Refining a nanobody against an MpsC domain protein

The target is a Na+-translocating membrane potential-generating system MpsC domain-containing protein from Bacillota, possibly just one domain of it.

Target sequence: MKHVKKRIAKIVDELTTYFFSMGATDININLKDEKEFYKISLKCNYKYKGKEKIDKLIKSLKCEKQEGMEEYFWELAGDSDVDTELTLVGMMTDEAEIDYNGNEIEVTLIKYKD

Starting nanobody: QVQLVESGGGLVQAGGTLKLSCAASGSTSKLIILAWYRQAPGKQRELVASINRKGSTNYADSVKGRFTISKDNAENTLYLRMNSLKPEDTAVYYCKATELGPGSTLDYWGQGTQVTVSS

Here is the predicted structure of the unmutated complex.
């Protein structure tokens, strides 16, 4: 996959921006280049207590992918529409796990190596 | 917790065929990768084949064209069909499952099944 590391960097950019919109003041980022996949993990505190932003995050990151749509949505990256940018993150990754408890949220994304 | 039990190993003549099975039980919904590894005496454990949740497969060069990995999601069972077996395929074969959890992945291993290929 050409440009996969640039895509990982863009994913971190978009998720960090989203977490700041939730009032994050402490964001931890872990990127791992494993044998069979890339792992992208972000953990942060958040001050937004409603479920709307969390529900949007889950929906966007777990959206179903169609072959070929990743390139189309990648060209849309950089639009300031937050929902569109999270959908692009979901389209660029293969698995997502989201865990939250009202004070902290942790997002773990997997991109398989082919 | 995930538990893995391999079966189907044994003694076979060179050129023969075996089919290994790995039954997964427990909380299997977060398993993202299933794999077969093998370890010959005095050697490091090596990847033989893997299949991810999307169905994409990878094979070690030494087994391409001879081995086929597959899974049955309804039965939570991983398979390895081994054709054209060679003495150098002799090893303990291990099933591995990778679980996606919060912030990390966790690997589960079976106890292994012996495959011995005689000349």
């Amino acid at each position: 996959m050409k440009h996969v590391k640039k895509r990982i960097a863009k994913i971190v950019d978009e998720l960090t921006t989203y977490f700041f919109s939730m009032g994050a003041t402490d964001i931890n980022i872990n990127l791992k280049d494993e044998k069979e996949f890339y792992k992208i993990s972000l953990k942060c505190n958040y001050k937004y207590k409603g479920k709307e932003k969390i529900d949007k995050l889950i929906k966007s990151l777990k959206c179903e992918k169609q072959e070929g749509m990743e390139e189309y949505f990648w060209e849309l990256a950089g639009d300031s529409d937050v929902d569109t940018e999270l959908t692009l993150v979901g389209m660029m990754t293969d698995e997502a796990e989201i865990d939250y408890n009202g004070n902290e949220i942790e997002v773990t994304l997997i991109k398989y190596k082919d | 917790q995930v538990q893995l039990v391999e079966s189907g190993g044994g003694l076979v003549q060179a050129g023969g065929t075996l089919k290994l099975s790995c039954a997964a039980s427990g909380s299997t919904s977060k398993l993202i990768i299933l794999a077969w590894y093998r370890q010959a005496p005095g050697k490091q454990r090596e990847l033989v084949a893997s299949i991810n949740r999307k169905g994409s497969t990878n094979y070690a060069d030494s087994v391409k064209g001879r081995f086929t990995i597959s899974k049955d999601n309804a039965e939570n069972t991983l398979y390895l069909r081994m054709n054209s077996l060679k003495p150098e395929d002799t090893a303990v074969y291990y099933c591995k499952a990778t679980e996606l959890g919060p912030g990390s992945t966790l690997d589960y291993w079976g106890q292994g099944t012996q495959v011995t290929v005689s000349s």

Residues are numbered sequentially along each chain, not by an antibody scheme. All structures and binding outcomes here are computed rather than measured.

The nanobody sits on a largely acidic face of the target's strands and loops. In CDR1, Ile32 rests against target Glu95, Ile110 and Tyr112, and Lys30 pairs with target Glu97. In CDR2, Arg53 and Lys54 form salt bridges with target Glu95 and Asp94. CDR3 lies across the strands, with Leu100 touching target Glu95, Glu97, Thr108 and Ile110. This is the first working design, and each step is compared with the working design of the moment.

Step 1. Ile32Lys with Leu100Phe leaves the modelled interface about level. Lys32 gains a salt bridge to target Glu95 but gives up isoleucine's contacts with Ile110 and Tyr112, while Phe100 settles against target Phe37 and Ile110. Gains and losses may cancel, and neither substitution is kept.

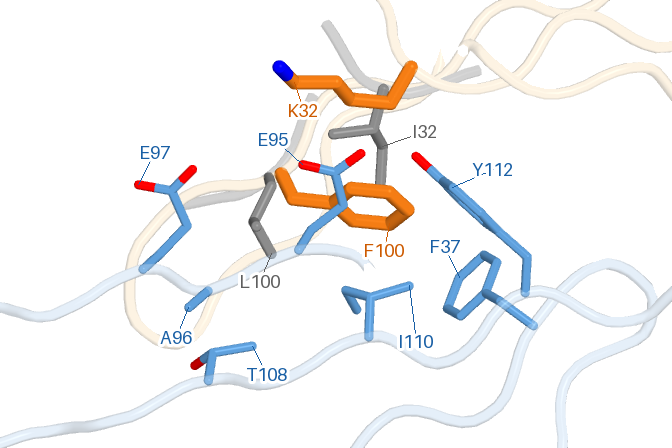
Ile32Lys and Leu100Phe near target Phe37, Glu95, Ile110 and Tyr112, with old side chains in gray, new ones in orange and target residues in blue. Here and below, any dashes link polar atoms that lie close in one sampled model; a bond that most other predictions lack is treated as absent in the text.

Step 2. The predicted effect of Lys54Ile and Ser56Lys is neutral. Ile54 still touches target Tyr112 but loses the salt bridge to Asp94. Lys56 reaches target Asp114, where serine had no steady contact, which may compensate. The working design stays.

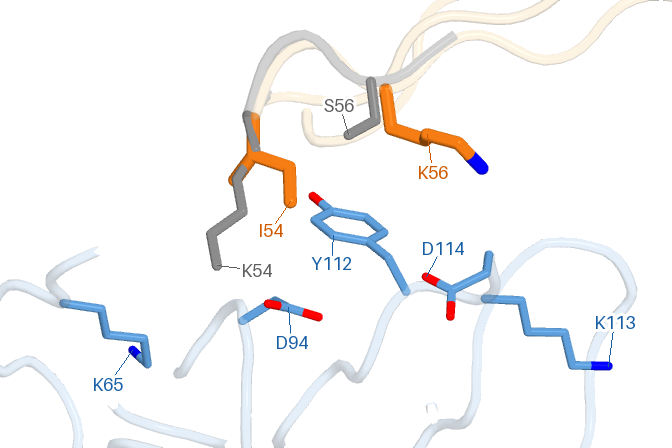
Lys54Ile and Ser56Lys beside target Asp94, Tyr112 and Asp114.

Step 3. With Ile32Met and Pro102Phe, the nanobody is far less likely to bind, by the model. Ile32 had fitted against target Ile110 and Tyr112, and Pro102 against Asp99. The variant has no reliable placement, so contacts cannot say which substitution is responsible. Both are dropped.

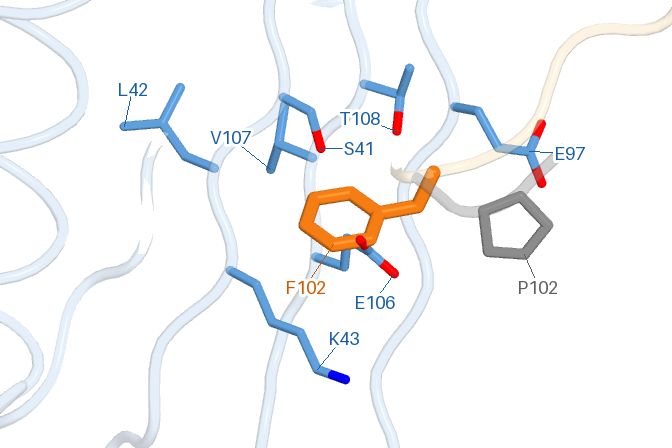
Pro102Phe, laid onto the earlier design's pose, near target Lys43, Glu97, Glu106 and Thr108.

Step 4. Arg53Trp and Thr105Leu have a strongly negative predicted effect and are discarded. Tryptophan cannot replace arginine's salt bridge to target Glu95, and leucine adds bulk where Thr105 met target Phe37. Either could matter, but the model finds no convincing pose to inspect.

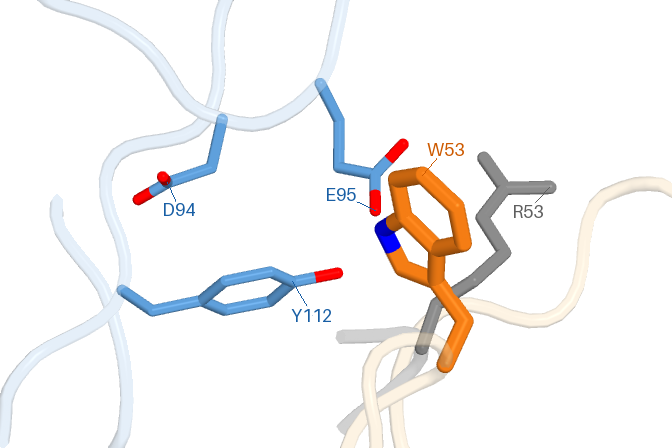
Arg53Trp, laid onto the earlier design's pose, beside target Asp94, Glu95 and Tyr112.

Step 5. Under Ser56Gly and Pro102Lys, the modelled interface improves. Lys102 lies against target Glu97 as well as Asp99, plausibly a welcome place for positive charge, while Gly56 only grazes target Asp114. The framework's Tyr37 and Leu47 pick up target Glu36, though Lys30's salt bridge and Gly103's backbone hydrogen bonds disappear. Both substitutions enter the working design.

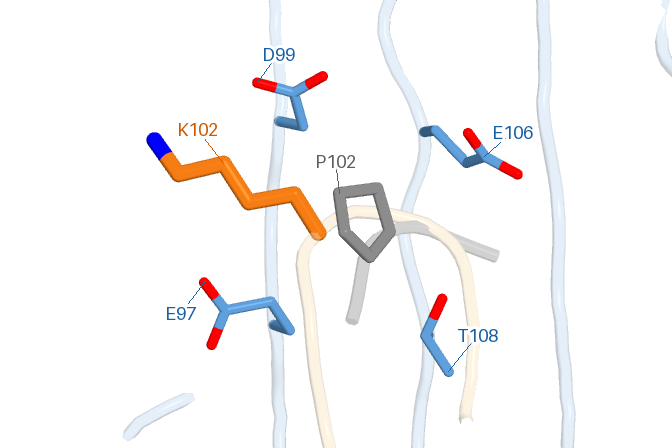
Pro102Lys among target Glu97, Asp99, Glu106 and Thr108.

Step 6. Asn52Thr plus Arg53Leu makes binding less likely, by the model. Thr52 stays against target Tyr112 but lacks asparagine's hydrogen bond to Asp114, and Leu53 hardly reaches target Glu95. Neighboring Lys54 also lets go of target Asp94 and Tyr112. CDR2 seems to lose its polar anchors together, and the pair is set aside.

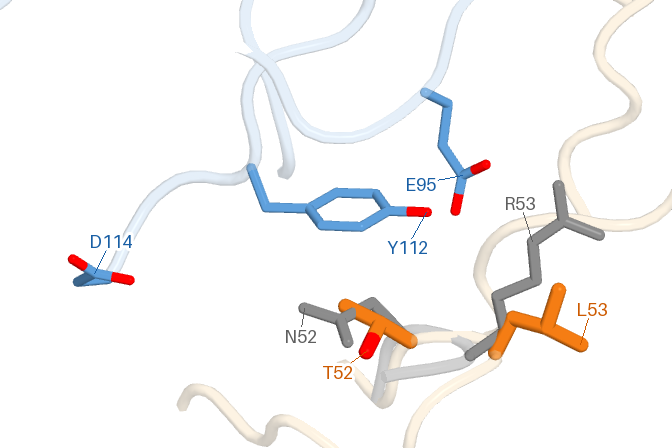
Asn52Thr and Arg53Leu facing target Glu95, Tyr112 and Asp114.

Step 7. Lys102Arg and Thr105Val make no appreciable predicted difference. Arg102 forms a salt bridge with target Asp99 but leaves Glu97, and Val105 adds target Phe37 to its contact with Lys39. Keeping charge at one position and size at the other may explain the tie. The working design is unchanged.

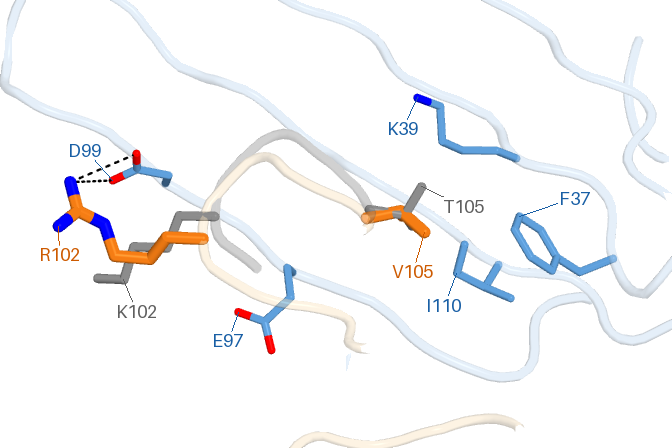
Lys102Arg and Thr105Val near target Phe37, Lys39, Glu97 and Asp99.

Step 8. The modelled interface deteriorates with Arg53Met and Thr98Glu. Met53 leans on target Tyr112 instead of pairing with Glu95. Glu98 has little of threonine's contact with target Phe37 and brings negative charge to an acidic surface. The framework's hold on target Glu36 also goes, and contacts gained by Lys30, Ile32 and Ser50 apparently fall short. Neither substitution stays.

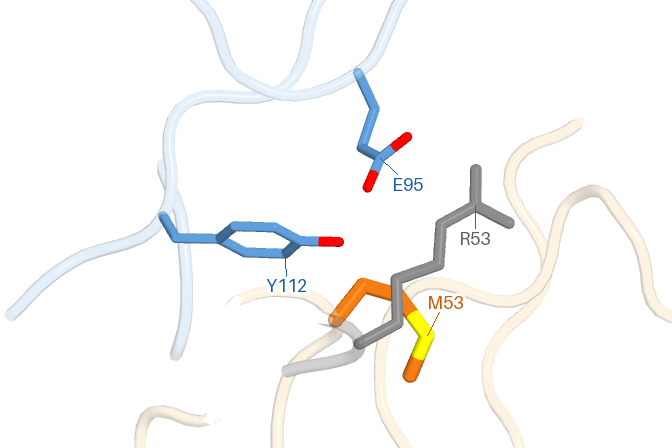
Arg53Met beside target Glu95 and Tyr112.

Step 9. For Lys54Thr with Gly103Pro, the predicted effect is sharply negative, and no trustworthy pose emerges. Threonine cannot make Lys54's salt bridge to target Asp94, though step 2 tolerated that loss alongside Lys56. Proline may constrain CDR3 where glycine only brushed target Glu106 and Thr108. The cause remains uncertain, and both are dropped.

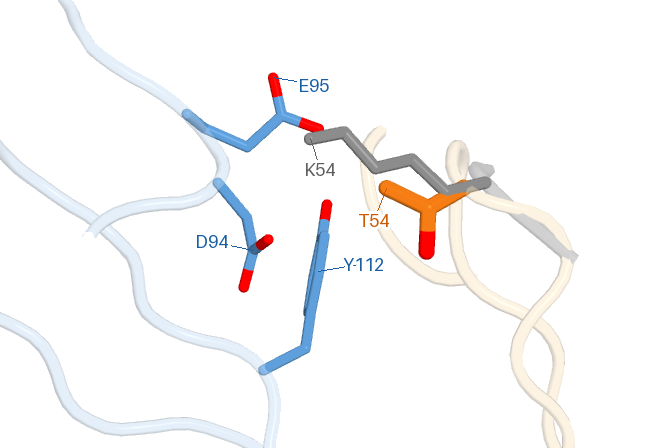
Lys54Thr near target Asp94, Glu95 and Tyr112.

Step 10. Ile32Tyr and Arg53Asn leave the nanobody much less likely to bind, by the model, and are not kept. One puts a large ring where isoleucine met target Ile110 and Tyr112, and the other removes the charge that paired with Glu95. Without a dependable pose, their effects cannot be separated.

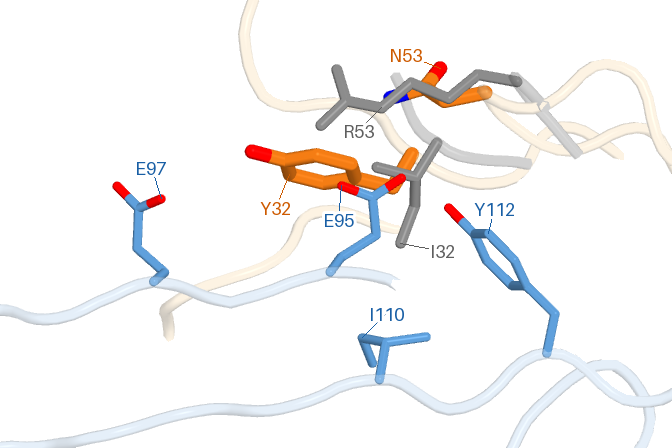
Ile32Tyr and Arg53Asn near target Glu95, Glu97, Ile110 and Tyr112.

Step 11. Gly101Leu together with Gly103Arg has a positive predicted effect. Leu101, like the glycine before it, scarcely touches target Glu97. Arg103, however, reaches target Asp99 and Glu106 and forms salt bridges with both. These probably outweigh the nearby positive charge of target Lys43 and the contacts lost by Leu100 and Lys102, although arginine is not tested alone. Both substitutions carry forward.

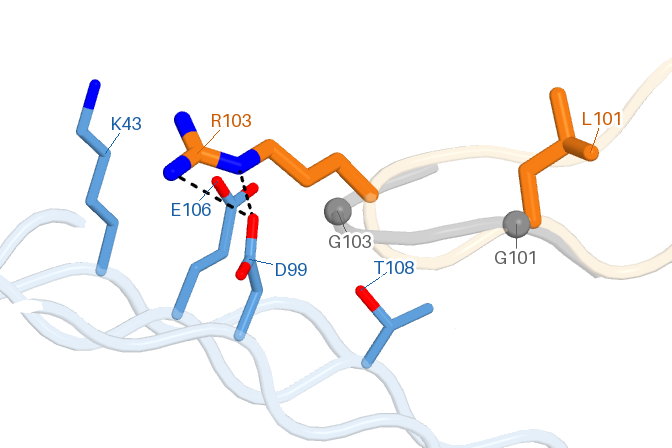
Gly101Leu and Gly103Arg with target Lys43, Asp99, Glu106 and Thr108.

Step 12. With Ser50Asp and Arg103Lys, the modelled interface deteriorates badly, leaving no credible pose. Aspartate puts negative charge where Ser50 touched target Glu36, and lysine may span target Asp99 and Glu106 less well than arginine's broad tip. Both explanations are inferences, and the working design stands.

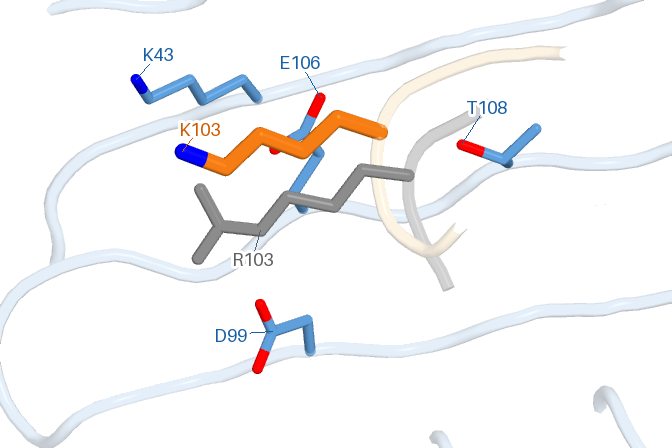
Arg103Lys among target Lys43, Asp99, Glu106 and Thr108.

Step 13. The predicted effect of Ile32Leu and Arg53Gly is strongly negative. The pose shifts, with Leu32 keeping target Ile110 but leaving Glu95 and Tyr112 for Phe37. Gly53 makes a backbone hydrogen bond to target Tyr112 in place of the Glu95 salt bridge, and the framework loses target Lys35 and Glu36. The two original side chains may help seat the nanobody, and both are retained.

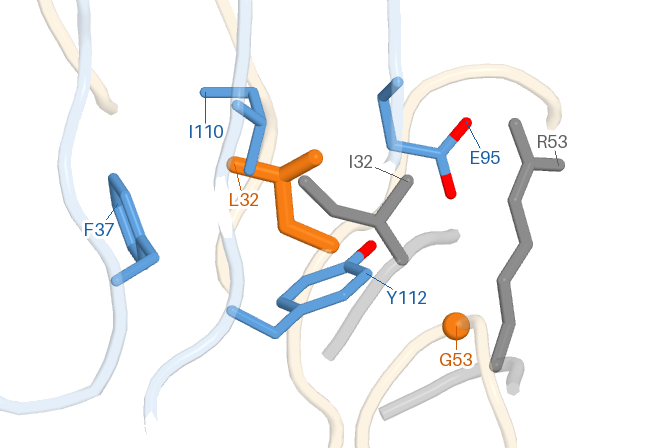
Ile32Leu and Arg53Gly near target Phe37, Glu95, Ile110 and Tyr112.

Step 14. Ile33Val and Thr98Ile make the nanobody more likely to bind, by the model. The smaller Val33 keeps its contacts with target Glu36, Phe37 and Tyr112. The binder's Ile98 touches both Glu36 and Phe37, where threonine met only Phe37, while Leu47 loses target Glu36. Better nonpolar packing around the phenylalanine ring is a plausible reason. Both join the working design.

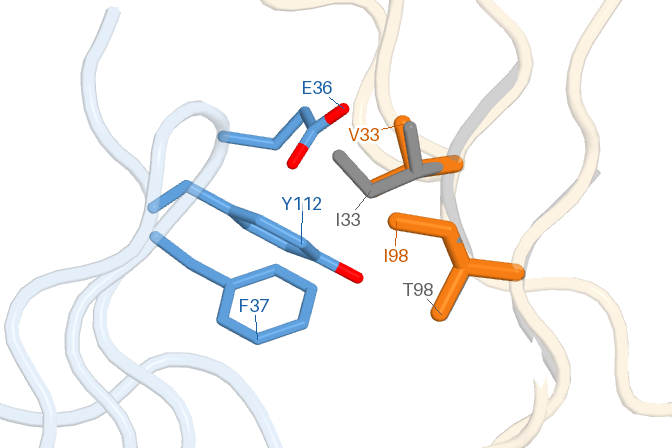
Ile33Val and Thr98Ile against target Glu36, Phe37 and Tyr112.

Step 15. Lys54Tyr with Lys102Tyr has a negative predicted effect. Tyr54 rests on target Glu95 and Tyr112, and Tyr102 on Asp99, but the lysines' salt bridges to target Asp94 and, by this stage, Glu97 are gone. Ring contacts seem a poor exchange for two charge pairs, so the lysines stay.

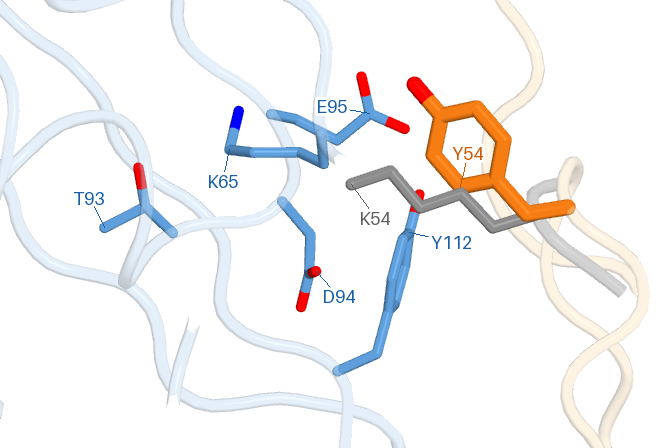
Lys54Tyr near target Lys65, Asp94, Glu95 and Tyr112.

Step 16. Given Ile32Tyr and Asn52Tyr, the modelled interface deteriorates greatly. Tyr32 keeps target Glu95 but loses Ile110 and Tyr112. Tyr52 trades the hydrogen bond to target Asp114 for bonds to the backbone of Glu36 and Lys113. Val33 also loses target Tyr112, and Lys54 loses Asp94, suggesting that the rings crowd this patch. Neither is kept.

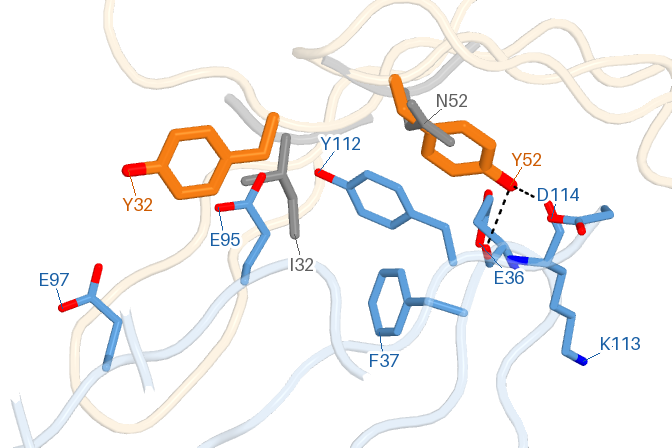
Ile32Tyr and Asn52Tyr near target Glu36, Glu95, Tyr112, Lys113 and Asp114.

The best design overall comes from step 14 and carries Ile33Val, Ser56Gly, Thr98Ile, Gly101Leu, Pro102Lys and Gly103Arg. Its interface is modelled with confidence, and it is predicted to be far more likely to bind than the starting nanobody.

Final nanobody: QVQLVESGGGLVQAGGTLKLSCAASGSTSKLIVLAWYRQAPGKQRELVASINRKGGTNYADSVKGRFTISKDNAENTLYLRMNSLKPEDTAVYYCKAIELLKRSTLDYWGQGTQVTVSS

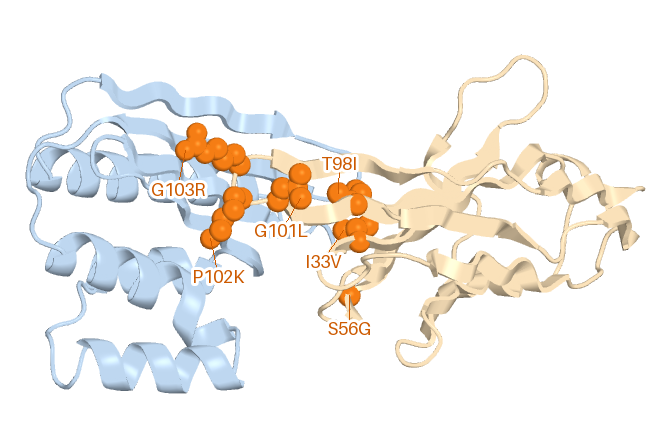
The whole final complex, with the target in pale blue, the binder in pale orange and side chains that differ from the start as orange spheres.

Against this target, the predictions favor a compact nonpolar center bordered by positive charge. Binder Ile32, Val33, Ile98 and Leu100 cover the patch formed by target Phe37, Ile110 and Tyr112. Around them, Arg53 pairs with target Glu95, Lys54 with Asp94, Lys102 with Glu97, and Arg103 with Asp99 and Glu106. Arginine also appears acceptable at binder position 102. Asn52 adds a hydrogen bond to target Asp114, while the binder's Tyr37 and Lys96 hold target Glu36.

The predictions disfavor removing Arg53, since every variant without it fares worse. They also argue against tyrosine at binder position 32, aromatic rings at 102, and new acidic side chains at 50 or 98. Ile32 is the safest choice at its position, with only the lysine variant holding level. Because every substitution comes paired with another, these preferences are patterns across the steps rather than isolated effects.